A glutamate sits among greasy side chains on a helix of the DUF7740 domain-containing protein from Caudoviricetes, and a nanobody that covers this surface has to satisfy its charge while packing against its oily neighbors. The chain modelled here may be only one domain of the target.

Target sequence: MKMQPEIHPMEEYIDALVTCEIAMLMARKHKEPVDKAVSLCALAQSAKCKDQRNANLFLRVAMCDFPAAMVYHFRTMLDEEISRI

Starting nanobody: EVQLVESGGGLVQAGGSLRLSCAASGSISIIMVMGWYRQAPGKQRVVVASILFSGIKVYSNSVKGRFTISRDNAKNTVYLQMNSLKPEDTAVYYCWLIQLNGKKYWGQGTQVTVSS

Co-folded model of the target and the binder:
């Protein structure tokens, strides 16, 4: 039995999402391909996640099977936020 | 350092509504996520709702359809509209955020009590 409580699958999911959004923002800031940054981060999150549903979700994102609307929306918002810095 | 100030908690009868607010202040850069956890006495803290920088919203199944999260980026403020409240929603609700540098910050919590 573990000595510490396990991370809840929803917290794990949110942590993984935030990690990938940071990676996308950093790729945009450094003028690197955002889709490559998403795929690499999602693959890492798939391997790291303990919850099987989370791992499967991020594996699908890593295979470049992500919802186009989500990637487009995030890229648009990142550009606006970076310009405000 | 970032300070989070929650408001809007209180006592309400089952079926009622409350709106929680949380304003972030201090040395704020890009807020990657803002959200709410809740903790009932003797239980582990659980995620309620989160809204990411991209606008993606994540809800726990227990609140989906009843709660709505939104954020005002100009004010660095997150809101939680809680409708159709049930006694099992009784908890201390904590605001939290993660900034671009990965640091996580927590508010002091606001009590929500739903009586039957």
């Amino acid at each position: 039995m573990k000595m510490q409580p396990e991370i809840h699958p929803m917290e794990e999911y949110i942590d993984a999402l935030v990690t990938c959004e940071i990676a996308m923002l950093m790729a945009r800031k450094h003028k690197e391909p955002v889709d490559k940054a998403v795929s690499l981060c999602a693959l890492a999150q798939s391997a790291k996640c303990k919850d099987q549903r989370n791992a499967n979700l991020f594996l699908r994102v890593a295979m470049c099977d992500f919802p186009a609307a989500m990637v487009y929306h995030f890229r648009t918002m990142l550009d606006e936020e970076i310009s405000r810095i | 350092e970032v300070q989070l100030v929650e408001s809007g908690g209180g006592l309400v009868q089952a079926g009622g509504s409350l709106r929680l607010s949380c304003a972030a202040s201090g040395s704020i850069s890009i807020i990657m996520v803002m959200g709410w956890y809740r903790q009932a006495p003797g239980k582990q803290r659980v995620v309620v709702a989160s809204i990411l920088f991209s606008g993606i919203k994540v809800y726990s199944n227990s609140v989906k359809g009843r709660f709505t999260i939104s954020r005002d980026n100009a004010k660095n403020t997150v809101y939680l509209q809680m409708n159709s409240l049930k006694p099992e929603d009784t908890a201390v609700y904590y605001c939290w955020l993660i900034q671009l540098n990965g640091k996580k910050y927590w508010g002091q919590g606001t009590q929500v009590t739903v009586s039957s």

Both chains are numbered sequentially from their first residue, so the nanobody numbers do not follow an antibody scheme. The glutamate is the target's Glu21. In the starting model the binder's Ser54, in CDR2, hydrogen-bonds to it, while the binder's Leu52 packs on it and on Leu17. CDR1 and CDR3 cover the greasy surface around Val18, Ile22 and Met26, and the binder's Lys104 forms a salt bridge with the target's Asp15. Everything here is computed: the structures are predictions, and a model's interface score, not a laboratory measurement, decides how each variant fares.

The first variant carries Ser50Gly+Gln99Asn+Gly102Glu, one mutation in CDR2 and two in CDR3. It is superior to the starting design by the score and becomes the working design. Ser50 only grazes the target's Ile14, and Gly50 has no steady contact; residue 99 grazes Ile22 before and after. The clearest change is at 102, where glycine touches nothing, while Glu102 hydrogen-bonds to the target's Thr19 and packs on Ile22. Glycine has no side chain to offer, so the new glutamate plausibly helps, but the three mutations arrive together and the gain cannot be assigned to one.

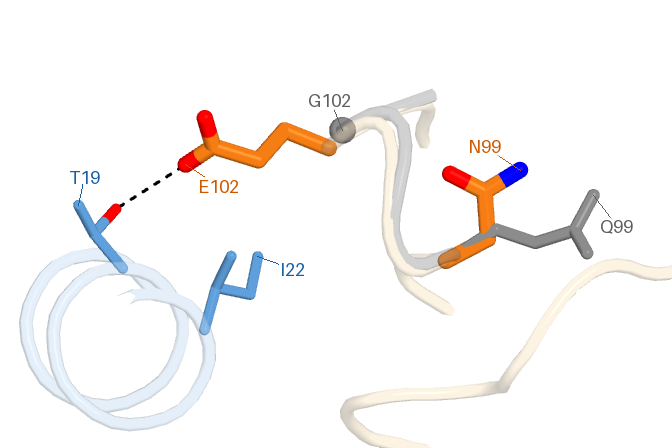
Gly102Glu and Gln99Asn near the target's Thr19 and Ile22, with the old side chains in gray, the new ones in orange and the target's residues in blue. The close-ups each come from a single predicted structure, whose polar contacts are dashed; the text goes by what most predictions agree on, which may be fewer bonds.

The next variant joins Ile98Pro+Lys104Leu, both in CDR3. Predicted binding is greatly reduced, and the working design stays. In that design Ile98 packs on the target's Val18 and Lys104 pairs with Asp15. The model does not place the variant reliably, so its new contacts cannot be read. One likely factor is that leucine has no charge with which to answer Asp15, though the proline may matter as much.

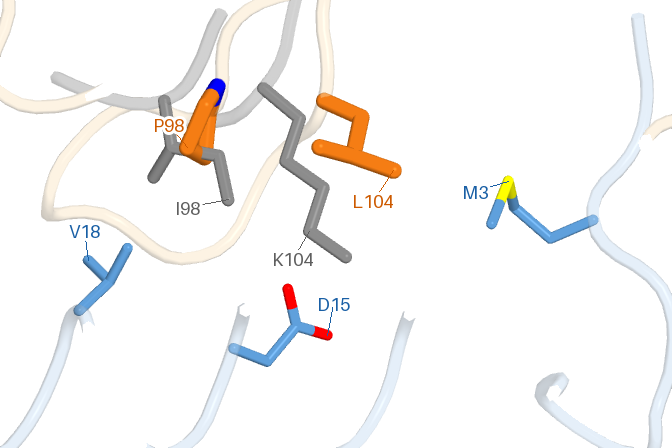
Lys104Leu and Ile98Pro laid onto the earlier pose, with the target's Met3, Asp15 and Val18.

Leu52Asn+Phe53Leu+Ser54Gly rewrites three neighboring positions in CDR2. The calculation strongly disfavors it, and the working design is kept. There, Leu52 packs on the target's Leu17, Val18 and Glu21, Phe53 makes only slight contact with Glu21, and Ser54 hydrogen-bonds to Glu21 through both its backbone and its side chain while packing on Phe74. The variant's own pose is too uncertain to interpret. A polar asparagine in a greasy spot and a glycine without a hydroxyl are both plausible causes, and the variant does not separate them.

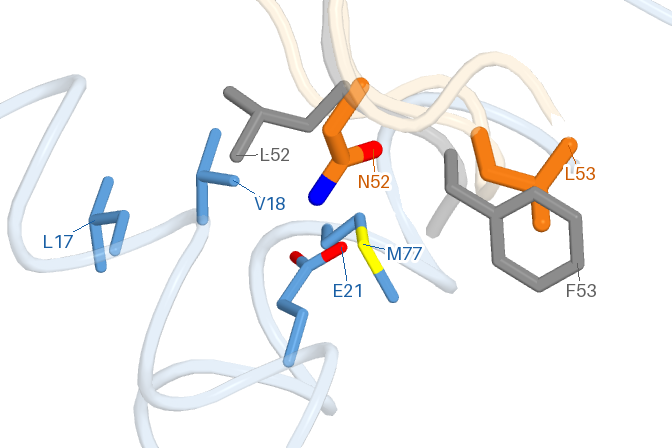
Leu52Asn and Phe53Leu laid onto the earlier pose, with the target's Leu17, Val18, Glu21 and Met77.

Leu100Lys+Glu102Gln changes two CDR3 residues that face the same stretch of helix. It underperforms the working design in silico, so neither mutation is carried forward. Leu100 packs on the target's Ile22 and Met26; Lys100 only grazes Ile22 and Leu25. Gln102 still packs on Ile22 but loses the hydrogen bond to Thr19. A charged lysine is probably a poor partner for this oily patch, and the lost hydrogen bond may add to the cost.

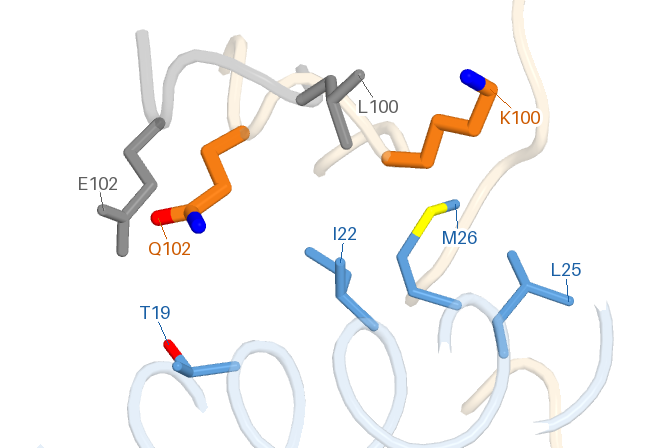
Leu100Lys and Glu102Gln beside the target's Thr19, Ile22, Leu25 and Met26.

Leu52Tyr+Ser54Leu+Val58Phe places a larger side chain at each of three CDR2 positions. Computed binding goes down sharply, and the working design stands. It has Leu52 on the target's Leu17, Val18 and Glu21, Ser54 bonded to Glu21, and Val58 packed on Met10, Tyr13 and Ile14. No trustworthy arrangement emerges for the variant. All three positions already touch the target, so the added bulk may simply not fit.

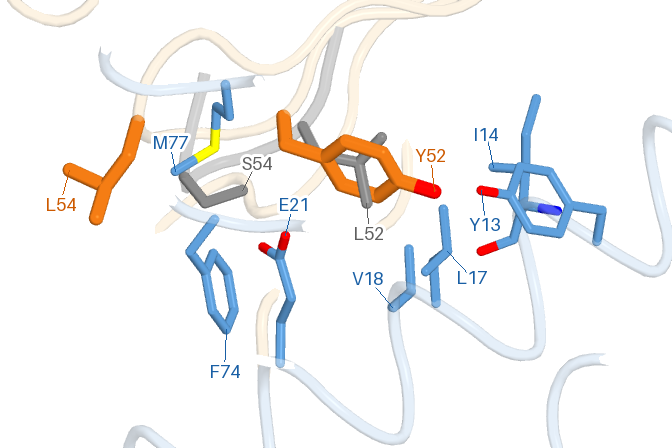
Leu52Tyr and Ser54Leu laid onto the earlier pose, with the target's Tyr13, Ile14, Leu17, Val18, Glu21, Phe74 and Met77.

Leu52Ala+Phe53Leu+Leu100Ile combines two CDR2 mutations with one in CDR3. It is far inferior by the score, and the working design remains. Leu52 loses most of its side chain, and with it the bulk that packs on the target's Leu17 and Val18. That loss is a reasonable suspect, while leucine to isoleucine at 100 is a much milder change. The variant's pose is unreliable, however, and the three effects cannot be untangled.

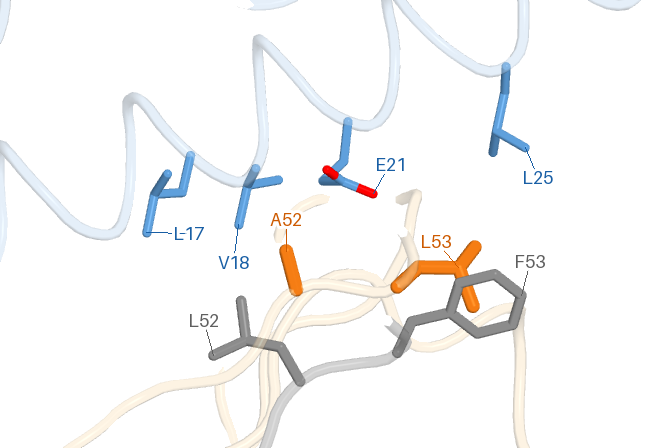
Phe53Leu and Leu52Ala with the target's Leu17, Val18, Glu21 and Leu25.

Lys57Thr+Lys103Glu removes a positive charge from CDR2 and reverses one in CDR3. Predicted binding is essentially unchanged, and the working design is retained. Neither lysine has a steady contact with the target, and neither do Thr57 or Glu103. With no partner nearby, a change of charge seems to cost little here.

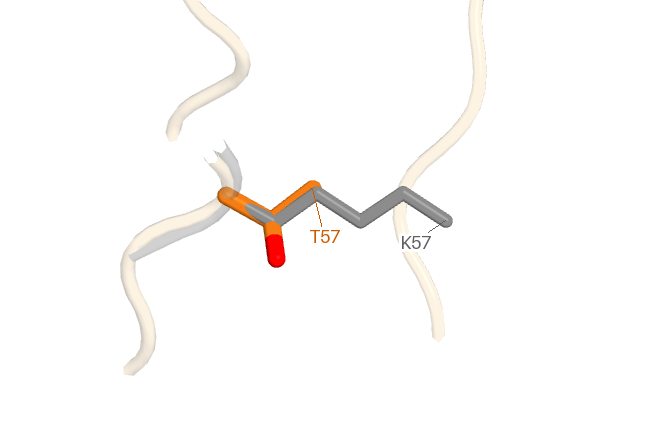
Lys57Thr, with the old binder laid onto the new pose and no target residue close enough to be drawn.

Ser54Trp+Gly55Tyr puts two large aromatic residues side by side in CDR2. The calculation disfavors the pair heavily, leaving the working design in place. Ser54 bonds to the target's Glu21 and packs on Phe74, whereas Gly55 has no steady contact. The model cannot settle on a pose for the variant. Tryptophan is far bulkier than serine, which may be too much for this site, but Tyr55 could share the blame.

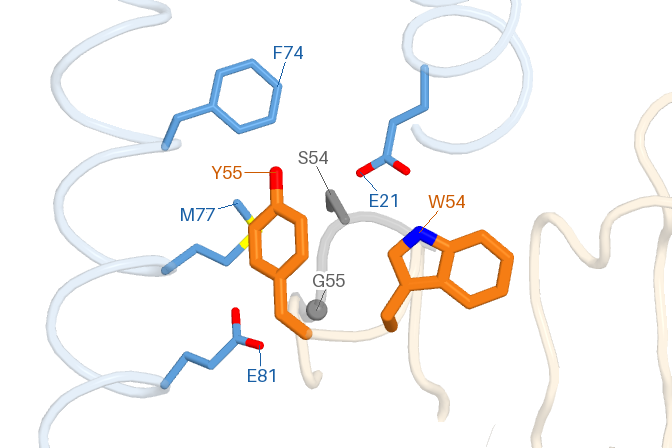
Ser54Trp and Gly55Tyr laid onto the earlier pose, with the target's Glu21, Phe74, Met77 and Glu81.

Gly55Ile+Ile56Arg+Lys57Arg alters three consecutive CDR2 residues. Predicted binding is much reduced, and the working design continues. The old contacts explain little of this: Ile56 merely brushes the target's Glu21, and Gly55 and Lys57 touch nothing steadily. The variant's pose is not dependable enough to fill the gap, so the cause remains open.

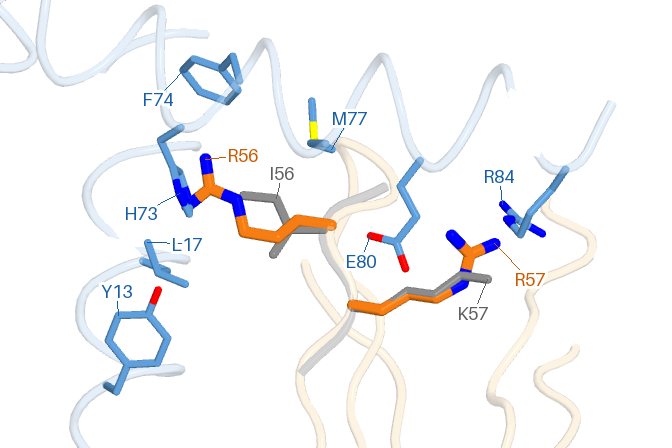
Ile56Arg and Lys57Arg laid onto the earlier pose, with the target's Tyr13, Leu17, His73, Phe74, Met77, Glu80 and Arg84.

Leu52Ile+Ile56Leu+Leu100Met swaps greasy residues for other greasy residues. The variant is inferior to the working design by the score, so it is set aside. Ile52 keeps the target's Leu17 and Glu21 but loses Val18, and Met100 keeps Met26 but loses Ile22. Leu56 makes only a faint contact, now with Leu17, and the unmutated Val58 no longer packs on Ile14. Side-chain shape, and not just oiliness, seems to matter across this set.

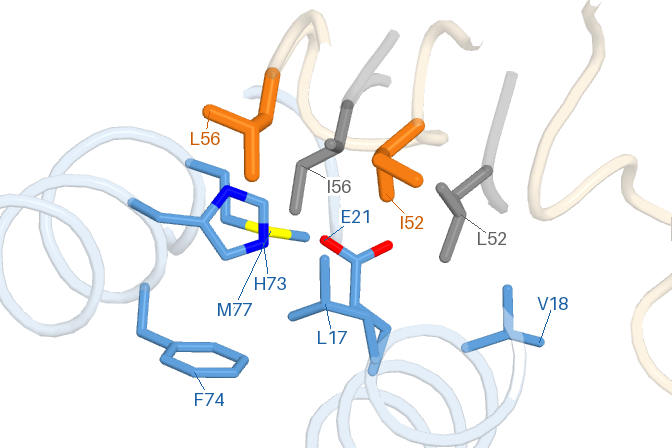
Leu52Ile and Ile56Leu near the target's Leu17, Val18, Glu21, His73, Phe74 and Met77.

Ile56Val+Lys104Asp pairs a small trim in CDR2 with a charge reversal in CDR3. It underperforms in silico, and the working design holds. Val56 grazes the target's Glu21 just as Ile56 does. Asp104, by contrast, loses the salt bridge with the target's Asp15, as expected when two negative charges face each other. Two unmutated binder residues also lose contacts: Arg45 its salt bridge with Glu11, and Ile98 its packing on Val18. The charge clash is the likelier cause, though not an isolated one.

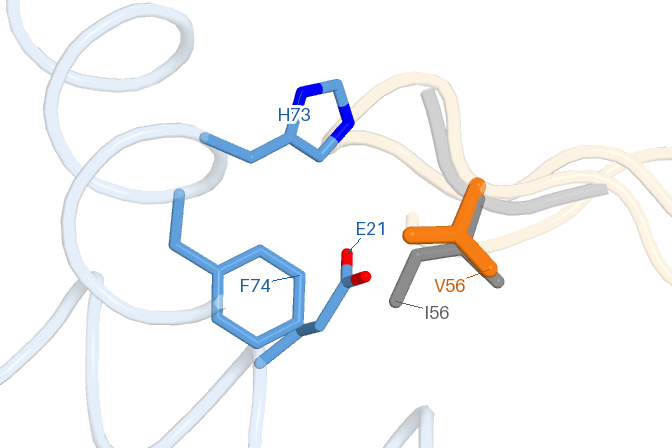
Ile56Val, with the old binder laid onto the new pose, near the target's Glu21, His73 and Phe74.

Leu52Ile+Ser54Glu+Glu102Leu touches both CDR2 and CDR3. Computed binding falls steeply, and the working design is unchanged. Ser54 bonds to the target's Glu21 in that design, and Glu102 bonds to Thr19. Glu54 would bring a negative charge toward another negative charge, and Leu102 cannot hydrogen-bond through its side chain. Either could hurt, and the model offers no dependable pose that would tell them apart.

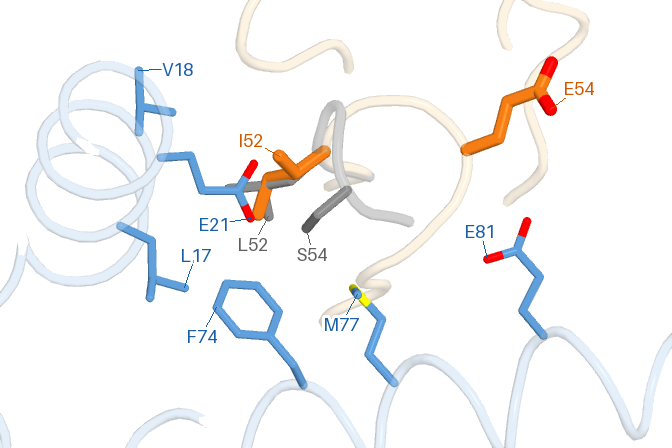
Leu52Ile and Ser54Glu laid onto the earlier pose, with the target's Leu17, Val18, Glu21, Phe74, Met77 and Glu81.

Leu52Pro+Val58Thr affects two CDR2 residues that both pack on the target. This variant is far inferior by the score and is not adopted. Leu52 covers the target's Leu17, Val18 and Glu21, and Val58 covers Met10, Tyr13 and Ile14. Proline is a stiff replacement for leucine and threonine a more polar one for valine, so both may weaken the packing. The variant's placement is too doubtful to show which matters more.

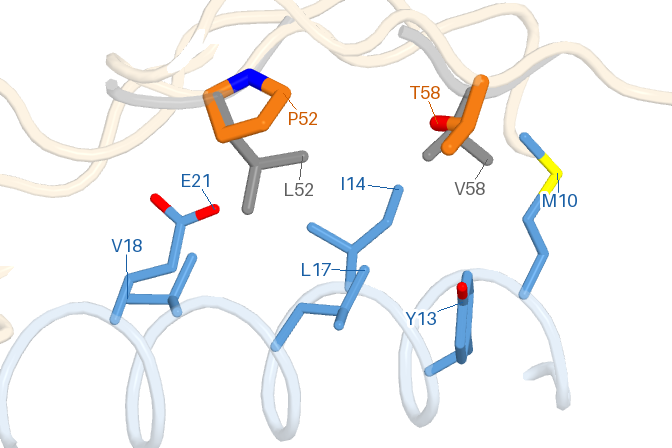
Val58Thr and Leu52Pro laid onto the earlier pose, with the target's Met10, Tyr13, Ile14, Leu17, Val18 and Glu21.

Ser54Ile+Asn99Val+Lys104Arg mixes one CDR2 mutation with two in CDR3. Predicted binding is reduced, and the working design is kept. Ile54 packs on the target's Glu21, Met24, His73 and Phe74 and keeps the backbone hydrogen bond to Glu21, but the side-chain bond is gone. Arg104 preserves the salt bridge with Asp15, while Val99 loses its slight touch on Ile22. Elsewhere, the binder's Val33 stops packing on Ile14 and Glu102 loses its bond to Thr19. The extra greasy contact apparently does not repay the lost polar ones.

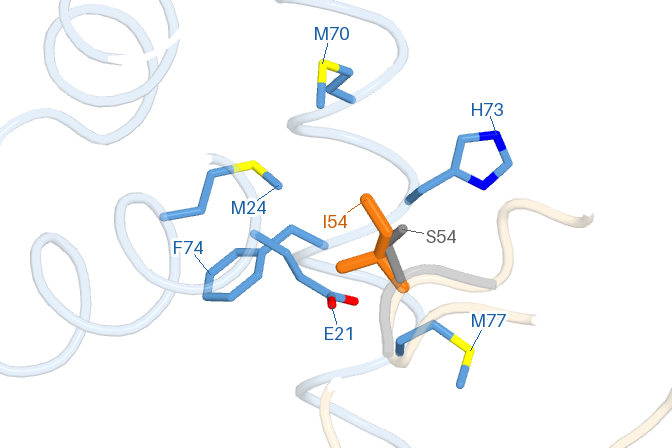
Ser54Ile, with the old binder laid onto the new pose, near the target's Glu21, Met24, Met70, His73, Phe74 and Met77.

Ser54Ile+Ile56Pro stays within CDR2. The calculation disfavors it by a wide margin, and the working design persists. Isoleucine cannot supply the side-chain hydrogen bond that Ser54 gives the target's Glu21. Ile56 contributes only a glancing contact with that same glutamate, but proline could still disturb the loop. The pose is unreliable, so the split between the two remains unknown.

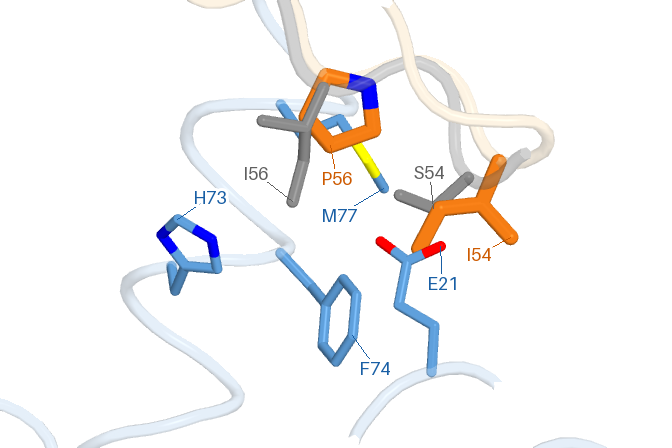
Ser54Ile and Ile56Pro laid onto the earlier pose, with the target's Glu21, His73, Phe74 and Met77.

Ser54Val+Val58Thr+Leu100Phe spans CDR2 and CDR3. It is inferior to the working design by the score, and none of it is carried forward. Val54 packs on the target's Glu21 and Met77 and keeps the backbone hydrogen bond, but loses the side-chain bond and the contact with Phe74. Thr58 holds Met10 and Ile14 but releases Tyr13. Phe100 actually widens its reach, adding Leu25 and Ile85 to Ile22 and Met26. The losses in CDR2 may outweigh that gain, or the larger ring may fit poorly; the data do not decide.

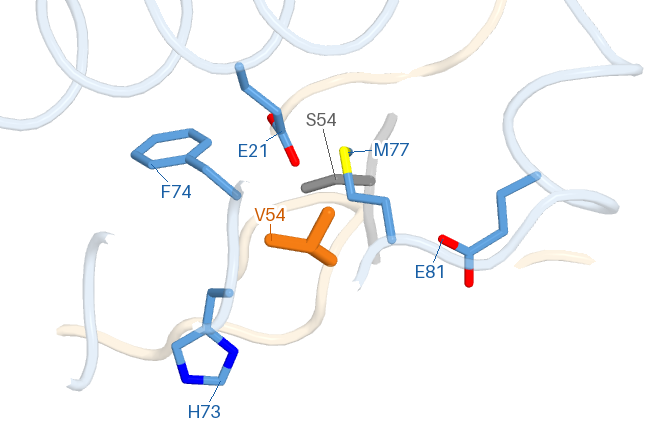
Ser54Val near the target's Glu21, His73, Phe74, Met77 and Glu81.

Met32His+Ile98Ser replaces greasy residues in CDR1 and CDR3 with polar ones. Predicted binding drops severely, and the working design stays as it is. Met32 packs on the target's Val18, Glu21 and Ile22, and Ile98 packs on Val18. Histidine and serine are probably ill-suited to this oily surface, although the model gives no firm pose for the variant and the two mutations are not separated.

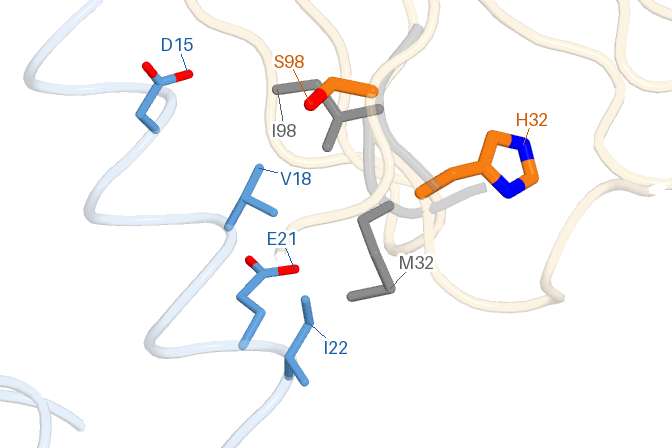
Met32His and Ile98Ser laid onto the earlier pose, with the target's Asp15, Val18, Glu21 and Ile22.

Val33Ala+Leu100Ile trims a CDR1 side chain and reshapes one in CDR3. It outperforms the working design in silico and replaces it. Ala33 only skims the target's Val18, where Val33 packs on both Val18 and Ile14, and Ile100 keeps the contacts of Leu100 with Ile22 and Met26. The contacts therefore do not explain the improvement. A slightly better fit from the smaller alanine is possible, but the pair is never split.

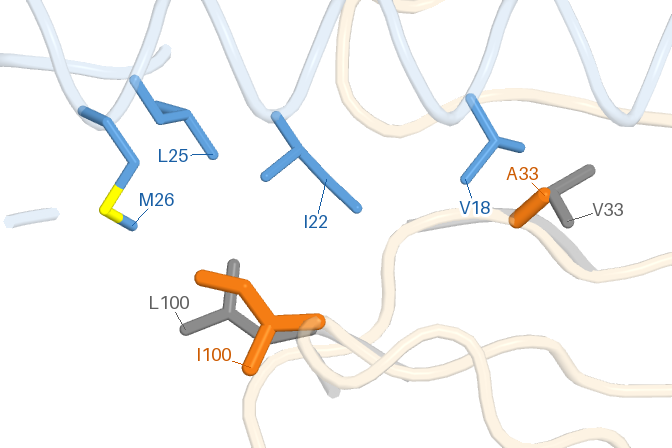
Leu100Ile and Val33Ala, with the old binder laid onto the new pose, near the target's Val18, Ile22, Leu25 and Met26.

This last variant is the overall best. It carries Ser50Gly, Gln99Asn, Gly102Glu, Val33Ala and Leu100Ile, and its predicted binding is much improved over the starting design, with moderate confidence in the modelled interface.

Final nanobody: EVQLVESGGGLVQAGGSLRLSCAASGSISIIMAMGWYRQAPGKQRVVVAGILFSGIKVYSNSVKGRFTISRDNAKNTVYLQMNSLKPEDTAVYYCWLININEKKYWGQGTQVTVSS

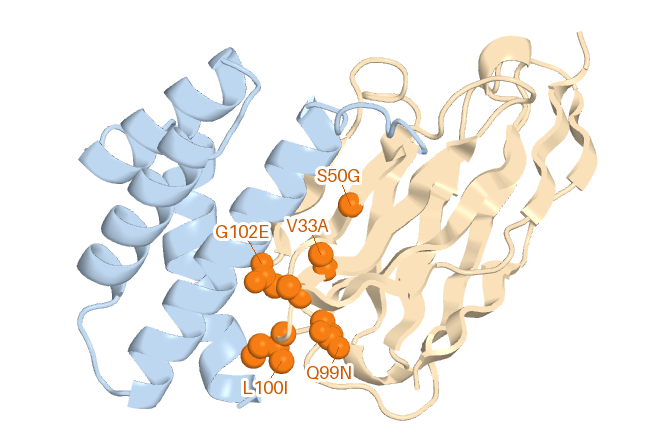
The whole final complex, with the target in pale blue, the binder in pale orange and the side chains that differ from the start as orange spheres.

What the predictions favor for this target is a greasy core framed by a few well-placed polar contacts. In the core, binder positions 32, 52, 58, 98 and 100 call for oily side chains that suit the surface running from the target's Met10 to Met26. Met32, Leu52, Val58 and Ile98 are the residues to keep, since every variant that changes one of them scores worse, though always in company with other mutations. Position 100 accepts isoleucine in the best design; lysine, methionine and phenylalanine there all appear in losing variants.

Around the core, charge and hydrogen bonding matter. Position 54 favors a small side chain with a hydroxyl to meet the target's Glu21: glycine, glutamate and a range of greasy replacements all sit in variants that lose, again never alone. Position 104 favors lysine opposite the target's Asp15. Leucine and aspartate cannot make that salt bridge, and arginine makes it within a variant that still scores worse. Glutamate at 102 is favored for its contacts with Thr19 and Ile22, and Arg45 in the framework pairs with the target's Glu11.

Positions with little contact are not all free. Lys57Thr and Lys103Glu together are tolerated, but variants that alter Gly55 or Ile56 all lose, for reasons the contacts do not show. The things to avoid, then, are polar or charged residues facing the oily helix, negative charge near Asp15 or Glu21, and bulk added to CDR2 merely to gain contact. Because most mutations were tested in groups, single changes at 52, 54 and 100 would be the most informative next comparison.